# Mutations in a minibinder against a DUF5615 domain-containing protein

The binder covers a surface of the target, a DUF5615 domain-containing protein, that centres on a short strand and the loop following it. Leucine, proline, methionine and isoleucine make this stretch largely nonpolar, while the helices on either side mix nonpolar and charged side chains.

Target sequence: MKFLLDENVHHGLFRFLVKSGHDVKLSPMSIKNGMVFELAVREERILISRDADFIDPFLYPPSGHFGIWLLRIHPKDLEAQKRATSRLLKQFSLPEEFKGKVIKILPDEEFEFL

The starting design is a helical minibinder of 71 residues: GSEEEDEEEYERVMIEQFKEHPELVREFYPEELAEFRARRGLGADAAGEPLSDEEIEALFYYLRRLLRARQ

Predicted structure:
């Protein structure tokens, strides 16, 4: 999978996803959400963020992106974040399964397609 | 990994991303780059000059300091 991690994502999750064999990039420091989104789209990456602003389909239309994962797990609970992201990737392994989807990643290895 | 190791890896990766794609620095931080170069005694003739790996490393820490001060 190809990911772009927003600045507010735990840095240990970056390391975990790289070690899991994924192509992971970091969003530049302090750029606006519109620019984060545009970067993810032009690089064909799933955006991982903690910012609920990315839910808005008028600003971030489904036809224009490759997936948005919204982390709704305590920001310091790295182990829960690793487990939830691993479970999601075990269940959905193809990029097209995430294209245009917004997914909340929740505690206890739960997730919700919006 | 420890939190310190995670932070060191994060910084190293960010610097390497700027080295691989220096055009992103110009796209996202054009004013900061010009200011950084001016502070280093580079004139307007340096505008458009390629970013060396050494300059990118120095610029990263300049940006981090500058952007933290804005928060």
């Amino acid at each position: 999978m190809k990911f772009l991690l927003d600045e507010n994502v735990h840095h240990g999750l970056f390391r975990f996803l790289v070690k899991s064999g994924h192509d992971v990039k970091l969003s530049p420091m302090s750029i606006k959400n519109g620019m984060v989104f545009e970067l993810a789209v032009r690089e064909e990456r799933i955006l991982i963020s903690r910012d609920a602003d990315f839910i808005d389909p008028f600003l971030y239309p489904p036809s224009g992106h490759f997936g948005i994962w919204l982390l709704r797990i305590h920001p310091k609970d790295l182990e829960a974040q690793k487990r939830a992201t691993s479970r999601l990737l075990k269940q959905f392994s193809l990029p097209e399964e995430f294209k245009g989807k917004v997914i909340k990643i929740l505690p206890d290895e739960e997730f919700e397609f919006l | 990994g420890s939190e310190e190791e995670d932070e060191e890896e994060y910084e190293r990766v960010m610097i390497e991303q700027f080295k691989e794609h220096p055009e992103l620095v110009r796209e996202f931080y054009p004013e900061e780059l010009a200011e950084f170069r001016a502070r280093r005694g580079l004139g307007a003739d340096a505008a458009g000059e390629p970013l060396s790996d050494e300059e990118i490393e120095a610029l990263f820490y300049y940006l981090r300091r500058l952007l933290r001060a804005r928060q």

The binder's helix 1 lies against target His11, Phe14, Arg15, Lys25 and Leu26. Helix 2 and the loop after it meet target Pro28, Ile31, Met35 and Arg42, and helix 4 reaches target Met29 and Ser30.

All structures and binding changes here are computational predictions, not experimental observations. Each trial makes one mutation in the binder and is compared with the reference, meaning the best design so far.

## 1. L67F

L67F replaces a helix 4 leucine that rests against target Met29 and Ser30. One would expect this variant to bind the target more tightly than the starting design, and it becomes the reference. Phe67 touches the same residues, so the gain may come from a broad ring covering them more fully.

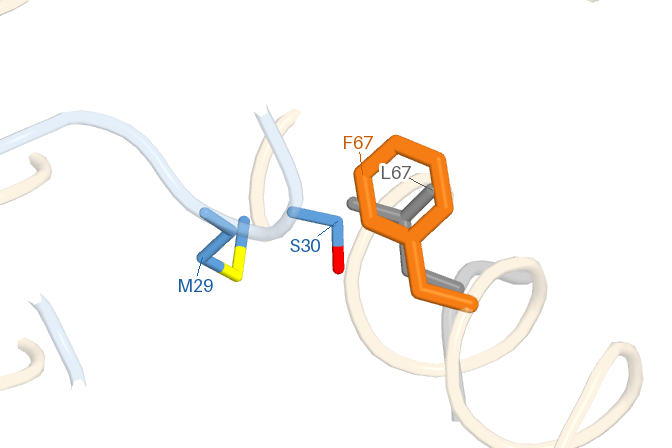
L67F, with the old side chain in gray, the new one in orange and target Met29 and Ser30 in blue. Throughout, dashed lines are the polar contacts of just the one model drawn; the text follows the consensus of the predictions, so the two can differ.

## 2. F18M

F18M changes a helix 1 phenylalanine that only grazes target Pro28. Versus the reference, the variant is predicted to be the stronger binder, and the mutation is carried forward. Met18 has no lasting contact with the target, and binder Tyr29 comes away from target Pro28. These contacts do not explain the gain.

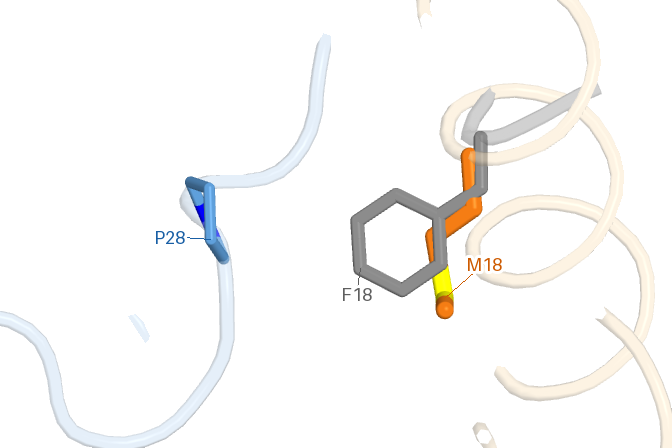
F18M beside target Pro28.

## 3. Q17M

Q17M replaces a helix 1 glutamine that lies against target Lys25 and Leu26 and hydrogen-bonds to the Leu26 backbone. The variant is predicted to bind far less strongly, so the reference stands.

Met17 touches target Pro28 instead, and binder Tyr29 loses contact with target Ile31. Methionine is similar in length to glutamine but has no amide, so the likely cost is the hydrogen bond to the target's strand.

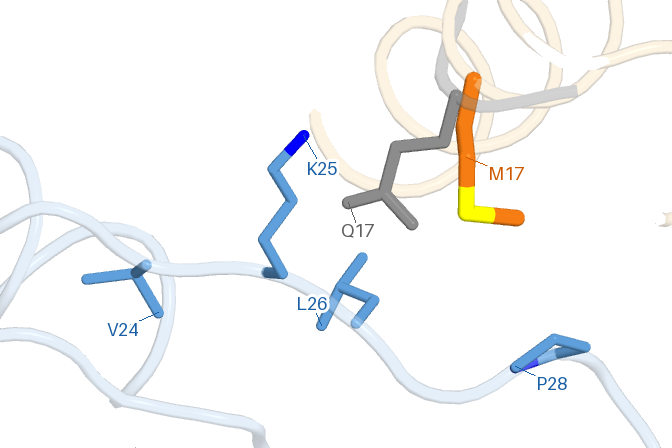
Q17M with target Val24, Lys25, Leu26 and Pro28.

## 4. L24W

L24W alters a helix 2 leucine that just brushes target Leu39 and Arg42. Against the target, the variant performs better than the reference in the predictions, and it takes over as the reference.

Trp24 settles against target Leu39 and Glu43, suggesting that the large indole spans a gap that leucine leaves open. Contacts also shift on helix 1, where binder Glu9 now meets target His11, binder Glu7 loses its hydrogen bond to that histidine, and binder Glu5 loses its salt bridge to target Arg15.

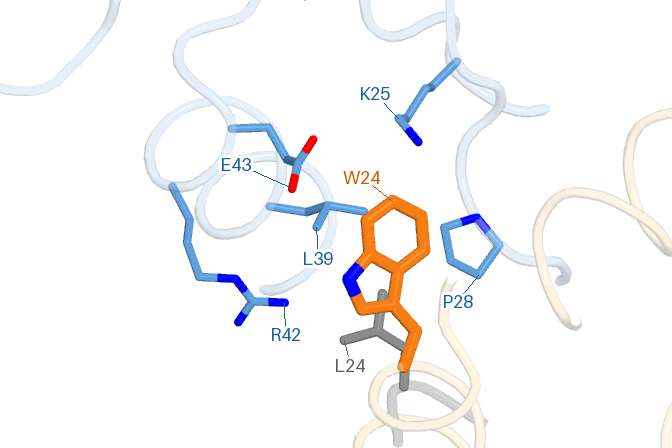
L24W with target residues including Leu39, Arg42 and Glu43.

## 5. G1N

G1N adds a side chain to the binder's first residue, which has no persistent contact with the target. The modelled complex is about as tight as that of the reference, and the mutation is not kept. Asn1 reaches target Arg15, but a contact made from a presumably mobile chain end may be worth little.

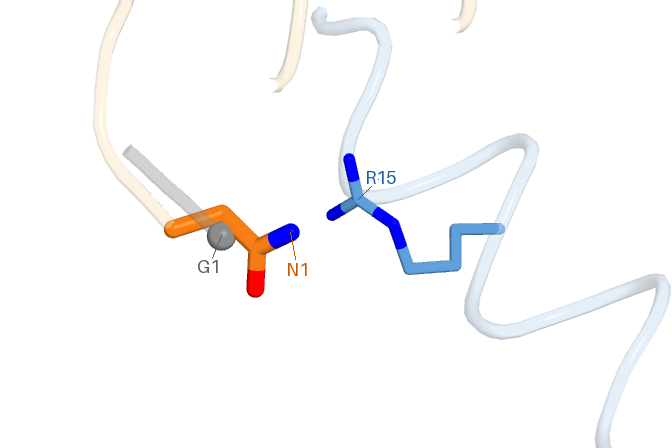
G1N beside target Arg15.

## 6. F28Y

F28Y adds a hydroxyl to a helix 2 ring that sits among target Pro28, Ile31, Met35 and Leu39. One would expect the variant to bind about as tightly as the reference, which stays in place.

Tyr28 keeps these contacts except for Leu39, and it forms a hydrogen bond to target Arg42. The new bond may simply offset the lost packing, or add little because it competes with water.

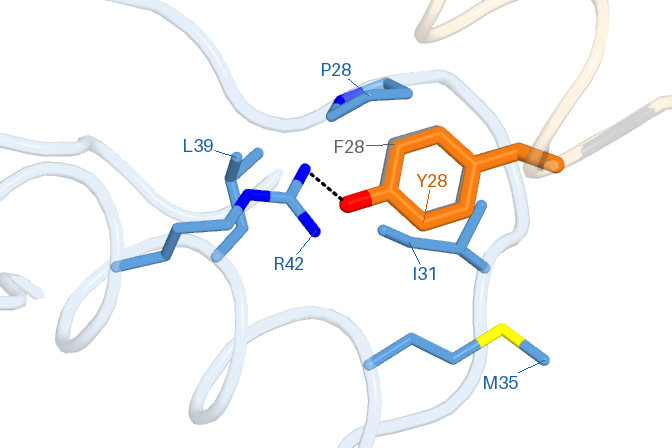
F28Y among target Pro28, Ile31, Met35, Leu39 and Arg42.

## 7. Q17L

Q17L puts leucine in place of the glutamine that contacts target Lys25 and bonds to the backbone of target Leu26. Versus the reference, the variant is predicted to be a much weaker binder, and it is dropped.

Leu17 hardly reaches either residue. Binder Glu20 also loses its salt bridge to target Lys25, and binder Glu9 leaves target His11. Like methionine, leucine cannot replace the amide's hydrogen bond, which may help to seat helix 1.

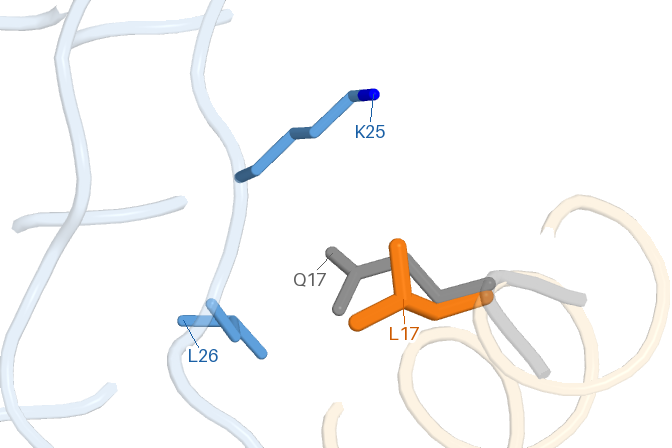
Q17L with target Lys25 and Leu26.

## 8. Q17V

Q17V tries a short, branched side chain where the same glutamine meets target Lys25 and Leu26. The variant is expected to bind much less strongly, and Gln17 is retained.

Val17 only skims target Leu26, and the binder loses both the Glu20 salt bridge to target Lys25 and the Asp6 contact with target His11. Nonpolar residues of three different shapes fare similarly here, which points to the missing backbone hydrogen bond as the shared cause.

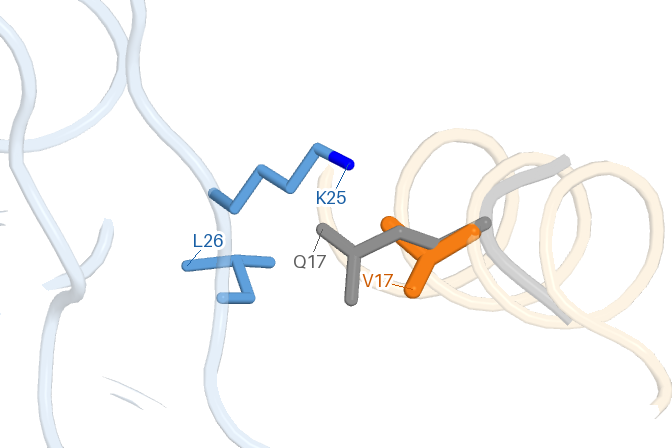
Q17V with target Lys25 and Leu26.

## 9. Y10F

Y10F removes the hydroxyl from a helix 1 tyrosine that lies on target His11 and Leu26. The variant's computed performance against the target is worse than that of the reference, so it is set aside.

Phe10 keeps both contacts, but binder Asp6 and Glu9 no longer rest against target His11, and binder Leu63 parts from target Met29. The hydroxyl may help to position the ring and its neighbours, although no specific hydrogen bond accounts for the effect.

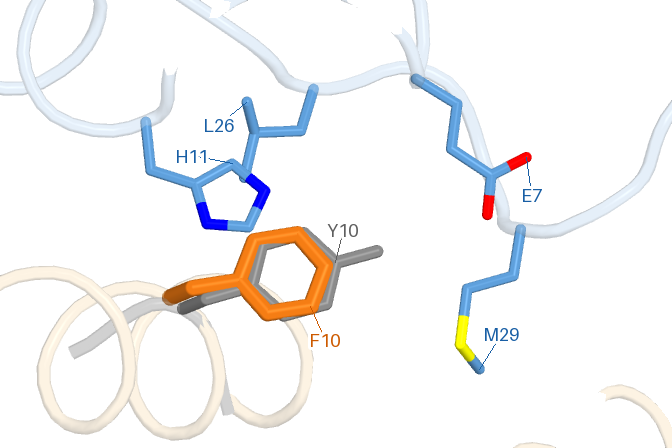
Y10F with target Glu7, His11, Leu26 and Met29.

## 10. F28D

F28D places a short, acidic side chain where phenylalanine contacts target Pro28, Ile31, Met35 and Leu39. The complex is predicted to hold together far less tightly, and the reference is unchanged.

The variant cannot be placed reliably on the target, so its contacts are unknown. A plausible reason for the drop is that a carboxylate must shed water to enter this nonpolar patch and gets little in return.

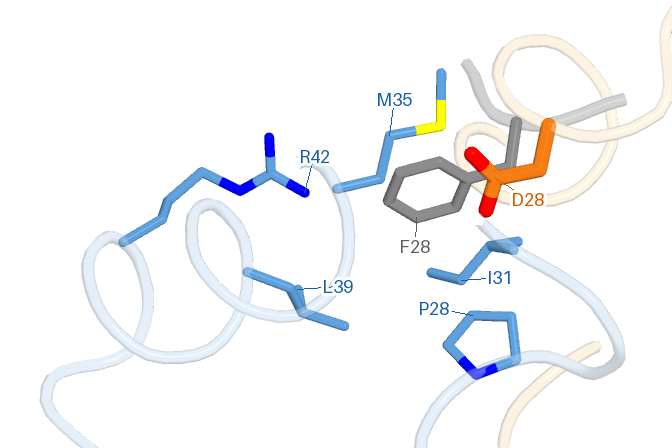
F28D with target Pro28, Ile31, Met35, Leu39 and Arg42.

## 11. F28R

F28R brings a long, basic side chain to the phenylalanine's site among target Pro28, Ile31, Met35 and Leu39. One would expect this variant to bind far more weakly than the reference, and it is not carried forward.

Arg28 still touches target Ile31 and Met35 but gives up Pro28 and Leu39. On helix 1, binder Glu5 and Glu7 regain their bonds to target Arg15 and His11, while binder Glu9 loses its salt bridge and packing there. Together with F28D, this suggests that the patch accommodates neither sign of charge.

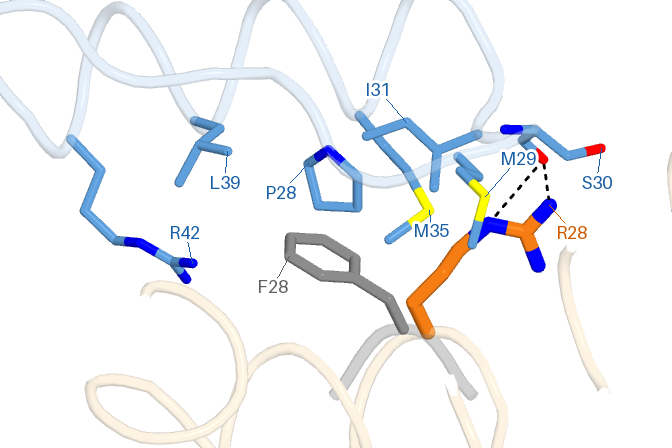
F28R with target residues including Pro28, Ile31, Met35 and Leu39.

## 12. V13I

V13I adds one carbon to a helix 1 valine that fits against target Phe14 and Leu26. Versus the reference, the variant is predicted to be the weaker binder, so Val13 stays.

Ile13 has the same partners, but binder Asp6 and Glu9 lose their packing against target His11. Binder Glu27 also moves away from the like charge of target Glu38, evidently without making up the loss. The site may already be full with valine, so that extra bulk nudges the helix.

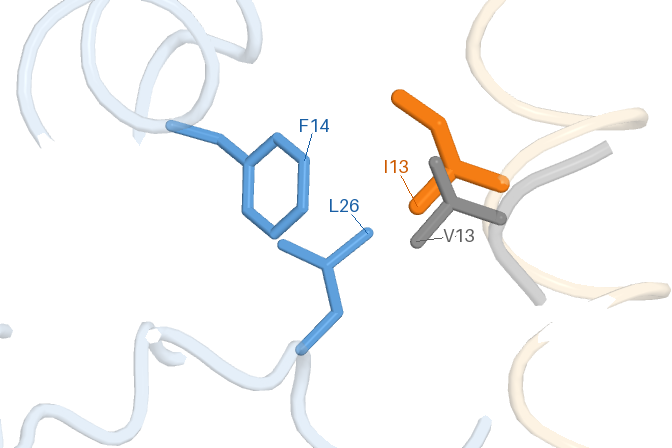
V13I with target Phe14 and Leu26.

## 13. W24T

W24T substitutes a small, polar residue for the tryptophan lying against target Leu39 and Glu43. The variant is modelled as binding less strongly, and the reference keeps Trp24.

Thr24 makes only a glancing contact with target Arg42. Binder Glu5, Asp6 and Glu7 gain contacts with target Arg15, Gly12 and His11 respectively, while binder Glu9 stops resting on His11 and binder Glu27 moves away from target Glu38. As with the original leucine, the side chain is probably too small to cover the target's helix.

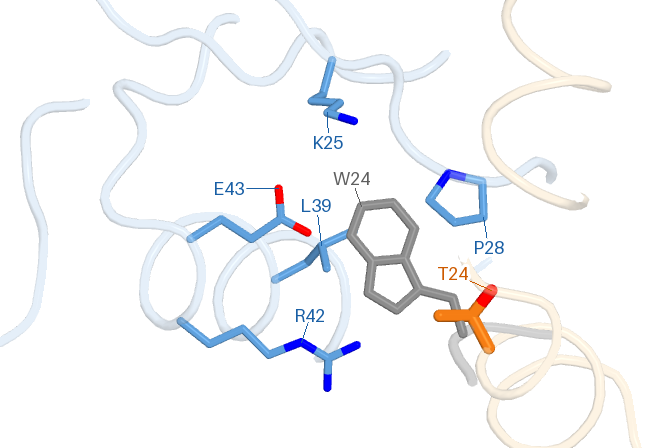
W24T with target residues including Leu39, Arg42 and Glu43.

## 14. F28L

F28L exchanges the ring that touches target Pro28, Ile31, Met35 and Leu39 for a smaller aliphatic group. Against the target, the variant is predicted to perform about on par with the reference, which is retained.

Leu28 keeps all of these partners but Leu39, and binder Trp24 gains a contact with target Pro28. Since phenylalanine, tyrosine and leucine fare alike, the position appears to need hydrophobic bulk, whether aromatic or not.

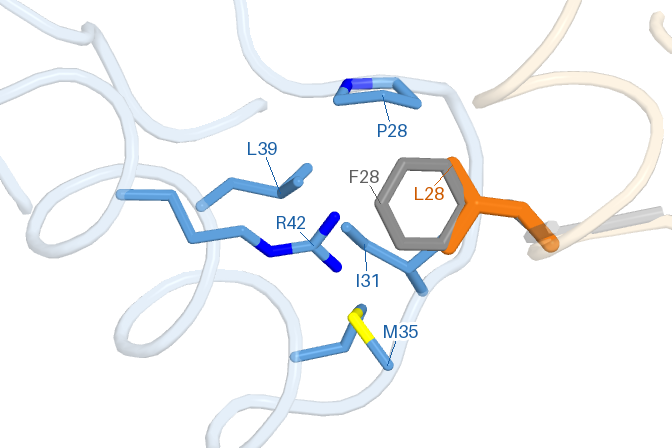
F28L among target Pro28, Ile31, Met35, Leu39 and Arg42.

## 15. H21D

H21D changes a histidine, in the loop between helices 1 and 2, that hydrogen-bonds to target Lys25. The computed complex is much less tight than that of the reference, and the mutation is dropped.

An aspartate might seem a natural partner for lysine, yet Asp21 finds no stable contact, and binder Glu20 loses its salt bridge to that lysine as well. Binder Met14 and Glu9 lose their packing with target Pro28 and His11, while binder Asp6, Glu7 and Trp24 gain contacts with target Gly12, His11 and Pro28 respectively. The loss of both polar links to target Lys25 probably outweighs those gains.

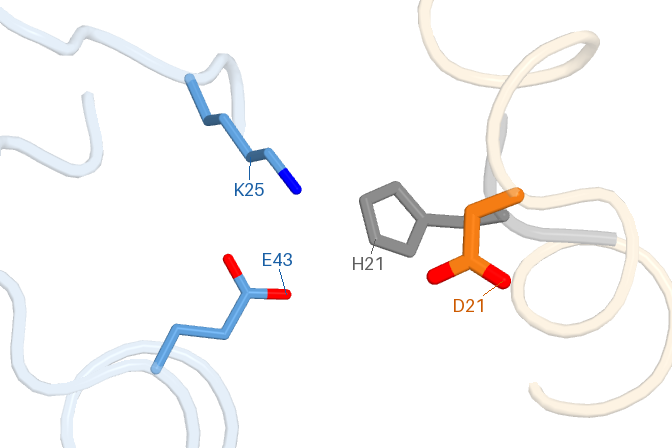
H21D with target Lys25 and Glu43.

## 16. Y29I

Y29I replaces a tyrosine just after helix 2 that leans on target Pro28 and Ile31 and hydrogen-bonds to the backbone of target Met29. One would expect the variant to bind far more weakly than the reference, so Tyr29 remains.

Ile29 scarcely reaches target Met29 and Ile31. Along helix 1, binder Glu5, Asp6 and Glu7 gain contacts, but Glu9, Val13 and Met14 lose their packing with target His11, Leu26 and Pro28 respectively. Isoleucine has neither the reach nor the hydroxyl of tyrosine, and this trial cannot separate the two effects.

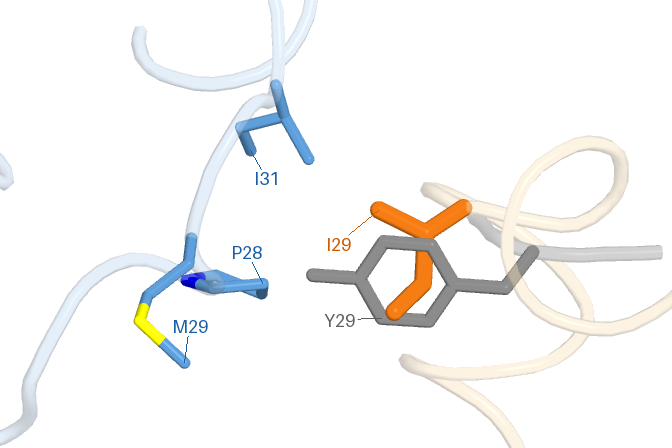
Y29I with target Pro28, Met29 and Ile31.

## The final design

The best design carries L67F, F18M and L24W. It is predicted to bind far better than the starting design, and its interface is modelled with confidence.

Final sequence: GSEEEDEEEYERVMIEQMKEHPEWVREFYPEELAEFRARRGLGADAAGEPLSDEEIEALFYYLRRLFRARQ

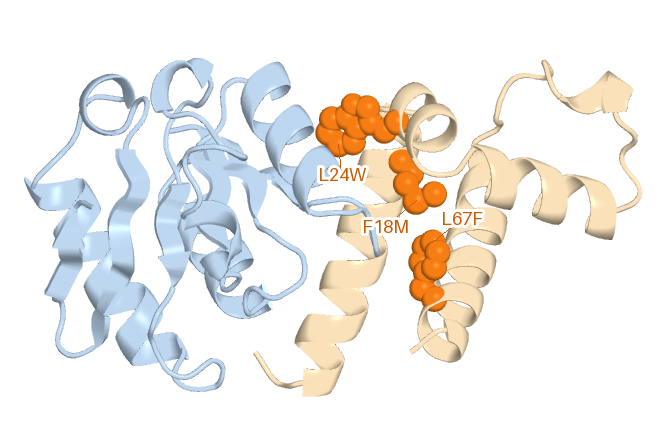
The whole final complex, with the target in pale blue, the binder in pale orange and the side chains that differ from the start as orange spheres.

## What this target wants from a binder

The predictions favor a binder that hydrogen-bonds to the target's backbone, through Gln17 to target Leu26 and through Tyr29 to target Met29. They also favor binder His21 and Glu20 as polar partners for target Lys25.

Around these bonds, the preference is for nonpolar side chains sized to each site. Binder position 28 takes phenylalanine, tyrosine or leucine against target Pro28, Ile31 and Met35. Large rings do best at binder position 24, where tryptophan reaches target Leu39 and Glu43, and at 67, where phenylalanine covers target Met29 and Ser30. On helix 1, tyrosine is favored over phenylalanine at 10, valine over isoleucine at 13 and, for unclear reasons, methionine over phenylalanine at 18.

The binder changes with the largest predicted costs, and so the first to avoid, are a nonpolar residue at 17, a charge at 28, aspartate at 21 and isoleucine at 29.